Interviewer: The target is a type II toxin-antitoxin system RelE/ParE family toxin from Halobacteria: MSTETGRPRYVIYLNEACEQLDDLDNSLERRIRKQSEEFLHVWNASDVFNKSVTDDVDYIKKDRGETRAFGTYIALNGYHILLVLTVFKEDVKNDYWLQNAIYQSRAEDYQEELEDVSQDGPLDTYIENLRNNDDYIVVGPRE

The starting minibinder is: SLRAEYRAALRLASAIHEETLREIARTALELHGPTDEAERFFLEYAGIAKEIHRETRATIRRIYYALKQ

Co-folded model of the target and the binder:
Amino acid sequence: MSTETGRPRYVIYLNEACEQLDDLDNSLERRIRKQSEEFLHVWNASDVFNKSVTDDVDYIKKDRGETRAFGTYIALNGYHILLVLTVFKEDVKNDYWLQNAIYQSRAEDYQEELEDVSQDGPLDTYIENLRNNDDYIVVGPRE
Amino acid sequence: SLRAEYRAALRLASAIHEETLREIARTALELHGPTDEAERFFLEYAGIAKEIHRETRATIRRIYYALKQ
């Protein structure tokens, strides 16, 4: 069906995720972006996630080896957004509970921000402002 | 602008909260080492920090909407 009958999909990499991607070599960065950006093309949005995550934070398809991406799916006012919260190499650490708490907090804070913005006006303007901000990466249809 | 100040305040609150979580984790590890007790300590105090963070963001929002009129 045409884009006129549905709201667009977006993948938005938060500033922290962008910085983390810059720390990876180019082949790993491309692989993670390809995995995350499948969100724009899959029939069922849940197909980009592993099913091992709860509490509003989902693993984006786990790359074999050391690197992971985490995101949250937000469906709001007909918009479909994959918010990429963080990208990191999987290491054995004794403070994984700290990382999980940080990811949950980021997901909750940005979801609240999107809900807040949606009350002040259409999300199109907010998304285009992020696209024009060099600290973020926005993938999806343009206004 | 008022909206830009509002968003900057929310981002600052989030940054402070994340630093608070890191401080709680550091304290847990200093007191208990890498044990189940450290995790239990962390989860308890992180829960308290989360409630404080929620109230901080709610206060920032309340001020913004009052000034926005």

Designer: All structures and outcomes here are computed predictions about the binding interface, not measurements.

Interviewer: Does substituting A13S, T27I and T35S in the binder weaken or strengthen binding?

Designer: Neither; predicted binding is steady. None of these positions holds a lasting contact with the target before or after, and the starting design stays.

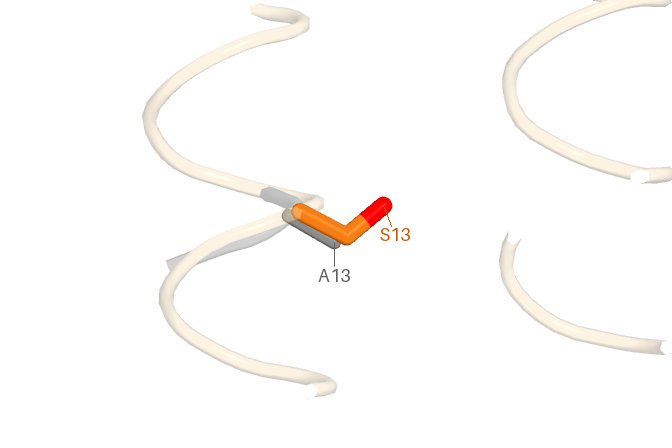
A13S, with the old side chain gray and the new one orange; target residues, otherwise blue, are too distant to appear. These views use one predicted model apiece and draw its polar contacts as dashes; only those that persist from model to model count as bonds in the text.

Interviewer: What is your best estimate for E51R with H53K?

Designer: They strengthen binding, by this estimate, and both carry forward. On the second helix, His53 hydrogen-bonds to the target's Asp109, whereas Lys53 forms a salt bridge with it and hydrogen-bonds to the target's Ser105. Position 51 makes no steady contact either way, so lysine's reach and charge are the likelier explanation, though neither substitution is tested alone.

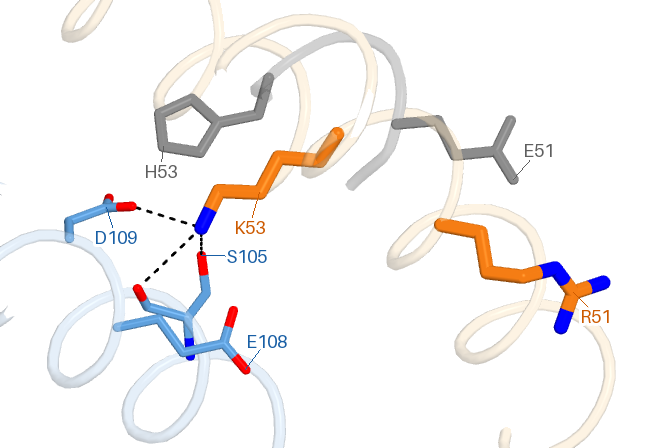
H53K and E51R, with target Ser105, Glu108 and Asp109.

Interviewer: Could E18N, K53R and R57K give a tighter hold?

Designer: No, a far looser predicted hold. The original side chains form salt bridges with the target's Arg106, Asp109 and Glu112. The variant cannot be placed reliably, so there are no new contacts to explain the loss.

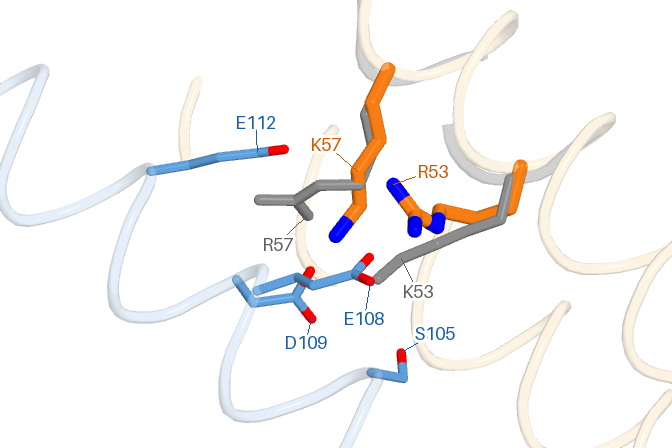
K53R and R57K laid onto the earlier pose, with target Ser105, Glu108, Asp109 and Glu112.

Interviewer: Hypothetically, would R7Y, L21K and R22F make binding worse or better?

Designer: Far worse, as modelled, and the binding position becomes uncertain. On the first helix, Leu21 rests against the target's Ala101 and Ile102, and Arg22 against its Leu98. Burying a lysine in that greasy patch may be costly, but its effect isn't isolated.

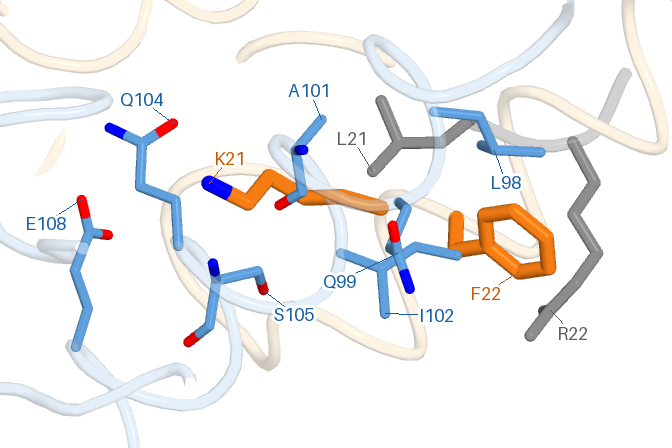
R22F and L21K laid onto the earlier pose, with target residues including Leu98, Ala101 and Ile102.

Interviewer: Your verdict on A25H, K50H and K68R: a help, a hindrance, or neither?

Designer: A predicted help, and all three join the best design so far. His25 keeps alanine's packing against the target's Trp97 and Leu98 and adds a hydrogen bond to its Asp95. Where Lys50 only grazes the target, His50 meets its Ser105 and hydrogen-bonds to its Glu108. Arg68 retains the salt bridge to target Asp120. The histidines plausibly fit more closely, but the credit belongs to the group.

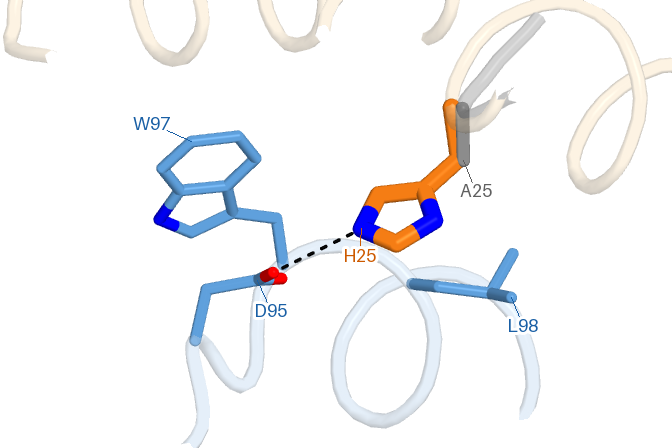
A25H, with target Asp95, Trp97 and Leu98.

Interviewer: Do K53H, Y65E and R68K weaken or strengthen binding?

Designer: They weaken predicted binding greatly. His53 manages only a hydrogen bond to target Asp109. Glu65 loses tyrosine's contacts with target Asp116 and Gln119, and Lys68 lets go of target Asp120. Removing positive charge and adding negative charge probably suits this acidic surface poorly.

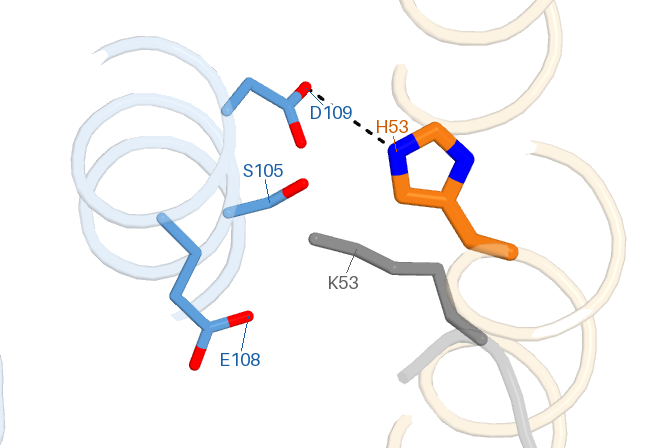
K53H, with target Ser105, Glu108 and Asp109.

Interviewer: Could L29E, R54Y and R61Y tighten the hold?

Designer: No, the modelled hold is looser. Leu29's packing against target Trp97 disappears, as do the salt bridges from Arg54 to target Glu108 and from Arg61 to target Glu115 and Asp116. None of the replacements finds a steady partner.

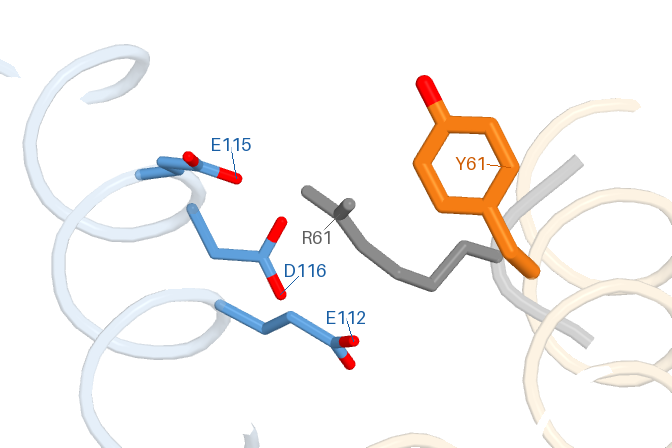
R61Y, with target Glu112, Glu115 and Asp116.

Interviewer: Would E18K with L29A make binding worse or better?

Designer: Worse, in the prediction. Lys18 still touches target Ile102, but reversing the charge removes the salt bridge to target Arg106. Ala29 loses target Trp97, presumably because it is too short. New contacts elsewhere apparently don't compensate.

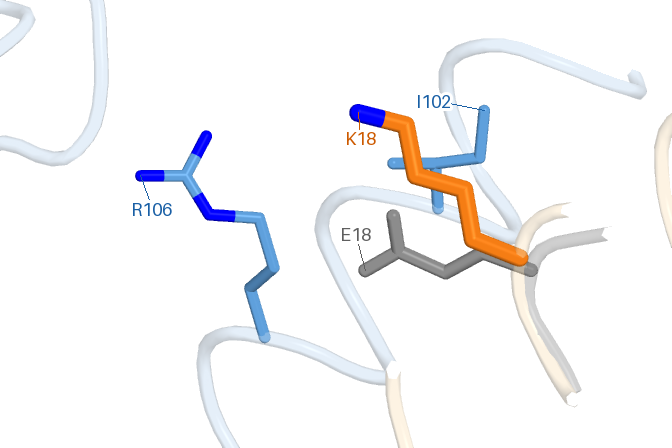
E18K, with target Ile102 and Arg106.

Interviewer: Are L21V, F42K and K53R a help, a hindrance, or neither?

Designer: A predicted hindrance. Positions 21 and 42 give up their packing across the target's Leu98, Ala101 and Ile102, touching only its Trp97. Arg53 forms salt bridges with target Glu108 and Asp109, so I suspect the reduced hydrophobic packing, although Lys53's hydrogen bonds also go.

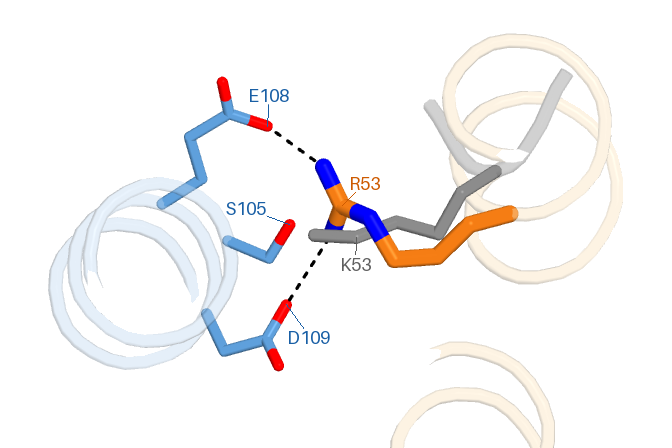
K53R, with target Ser105, Glu108 and Asp109.

Interviewer: What is your estimate for E18Q, H25I and A38Y?

Designer: They weaken binding, by this estimate. Gln18 trades the salt bridge with target Arg106 for a hydrogen bond. Ile25 cannot hydrogen-bond to target Asp95 and loses touch with target Trp97, while Tyr38 packs against that ring as alanine does. The weaker polar pairing may contribute.

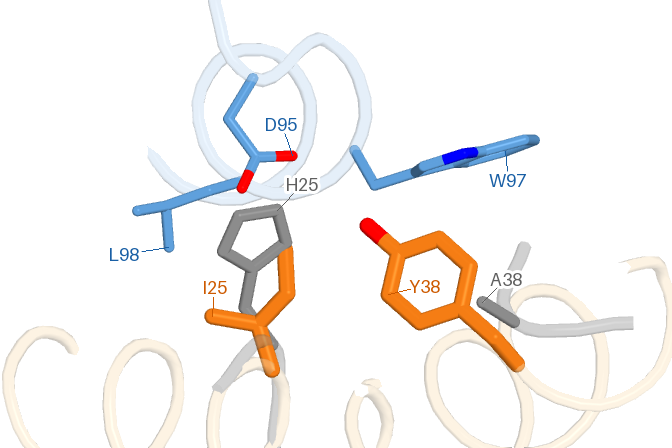
H25I and A38Y, with target Asp95, Trp97 and Leu98.

Interviewer: Does R3Y with K53H weaken or strengthen binding?

Designer: It weakens predicted binding. Tyr3 loses arginine's salt bridge to target Asp120, and His53 only brushes target Ser105 and Asp109. Each substitution removes a positive charge facing an acid, which probably matters.

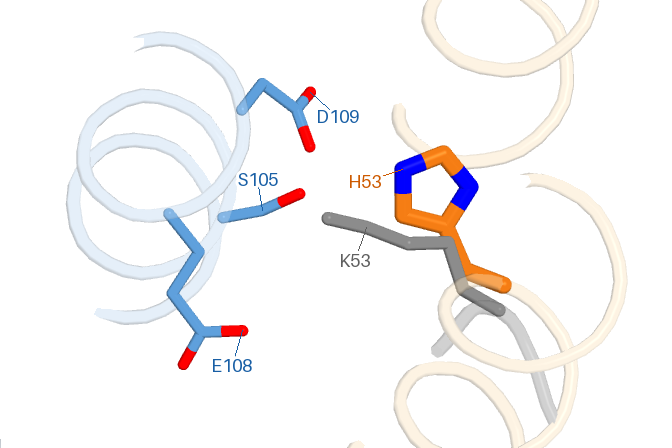
K53H, with target Ser105, Glu108 and Asp109.

Interviewer: Would you estimate that A38G with R68K strengthens, weakens or preserves binding?

Designer: Preserves it, by this estimate, and neither is kept. Gly38 has little contact with target Trp97, but Lys68 maintains the salt bridge to target Asp120. Either positive side chain seems workable there.

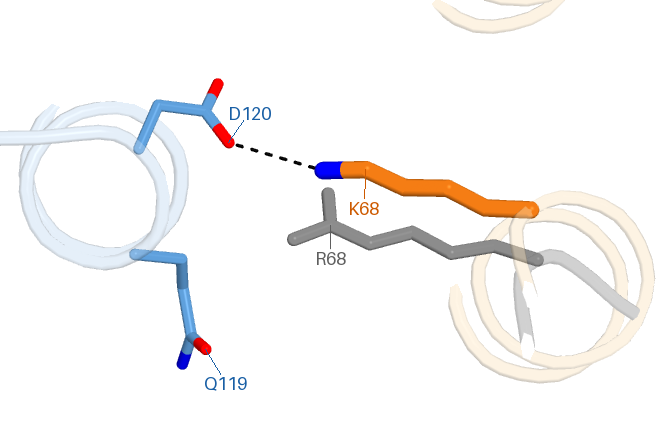
R68K, with target Gln119 and Asp120.

Interviewer: Could R11K, H25F and K53H give a tighter hold?

Designer: No, a looser one is predicted. Position 11 has no steady contact either way. Phe25 preserves histidine's packing but lacks its hydrogen bond to target Asp95. His53 loses target Ser105 and swaps the salt bridge with target Asp109 for a hydrogen bond. Either position could be responsible.

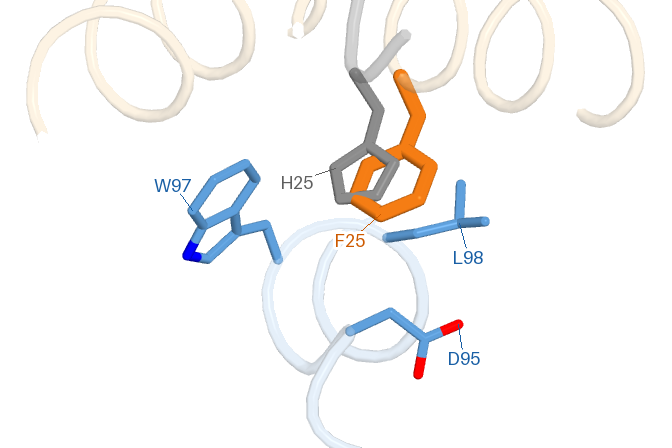
H25F, with target Asp95, Trp97 and Leu98.

Interviewer: Hypothetically, would T35L with R54N make binding worse or better?

Designer: Neither, as modelled, so the best design so far stands. Leu35, in the binder's loop, settles against target Trp97, which threonine only skims, while Asn54 gives up the salt bridge to target Glu108. The changes may cancel, or both may be minor.

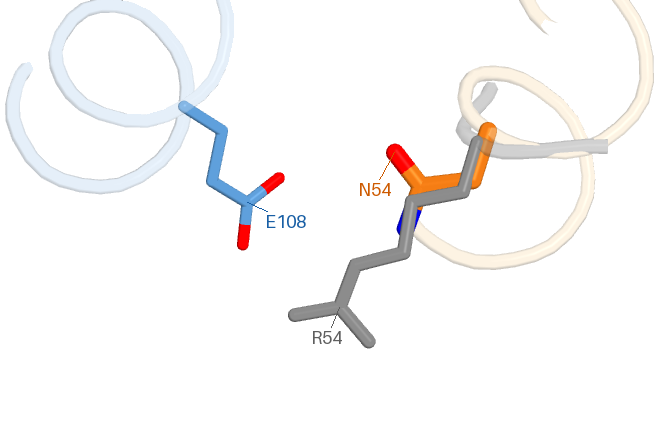
R54N, with target Glu108.

Interviewer: Could you give me your verdict on Y6K, A38Y and R61I?

Designer: A hindrance to predicted binding. Lys6 loses tyrosine's hydrogen bond and packing with target Asp116, and Ile61 loses the salt bridges to target Glu115 and Asp116. Tyr38 hydrogen-bonds to the backbone of target Asn94, seemingly too little in return.

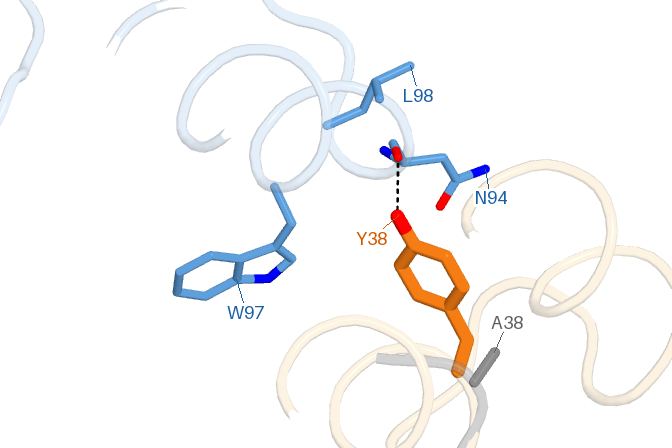
A38Y, with target Asn94, Trp97 and Leu98.

Interviewer: Do R7E, R57Y and R61I weaken or strengthen binding?

Designer: They weaken it, in the prediction. Glu7 finds no steady partner. Tyr57 hydrogen-bonds to target Asp109, and both it and Ile61 lie against target Glu112, but the salt bridges from both positions vanish. Packing appears a poor replacement for charge pairing here.

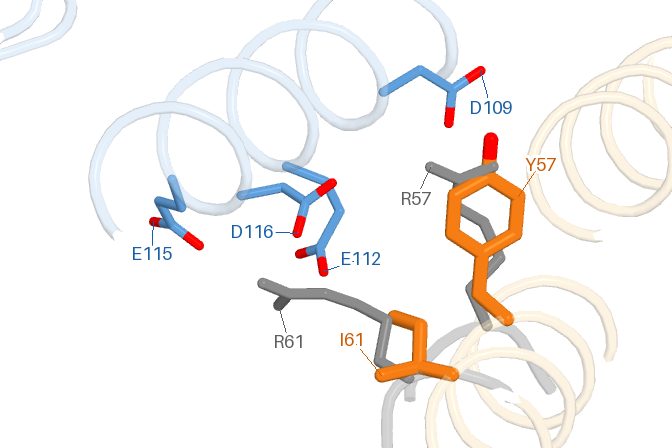
R57Y and R61I, with target Asp109, Glu112, Glu115 and Asp116.

Interviewer: Which design is best overall?

Designer: The one carrying A25H, K50H, E51R, H53K and K68R. It is predicted to bind far better than the start, with a confidently modelled interface: SLRAEYRAALRLASAIHEETLREIHRTALELHGPTDEAERFFLEYAGIAHRIKRETRATIRRIYYALRQ

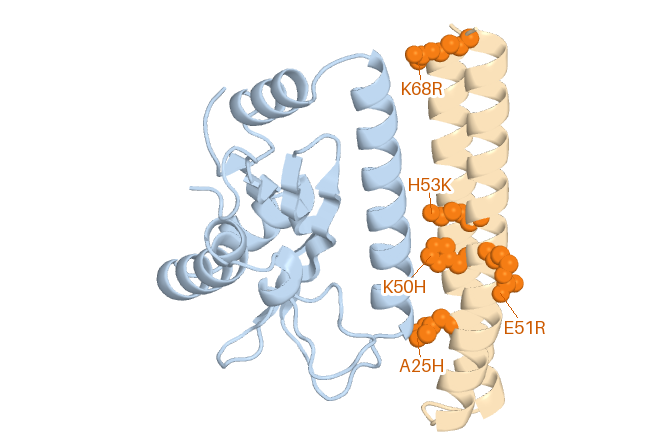
The final complex, target pale blue and binder pale orange, with side chains that differ from the start as orange spheres.

Interviewer: What does this target want from a binder?

Designer: The predictions favor two kinds of surface. One covers the target's hydrophobic Trp97, Leu98, Ala101 and Ile102 with the binder's Leu21, Leu29 and Phe42. At its edges, His25 both packs and hydrogen-bonds to target Asp95, and Glu18 pairs with target Arg106.

The other follows the target's acidic stretch from Glu108 to Asp120. It favors long, positive side chains at binder positions 3, 53, 57, 61 and 68, with hydrogen bonds from Tyr6, His50 and Tyr65. Binder positions 35 and 54 appear more tolerant.

The predictions argue against shrinking or charging the hydrophobic residues, removing the binder's negative charge at 18, returning to histidine at 53, or putting uncharged residues at 57 and 61. Since every variant combines substitutions, these patterns are better supported than any single residue's contribution.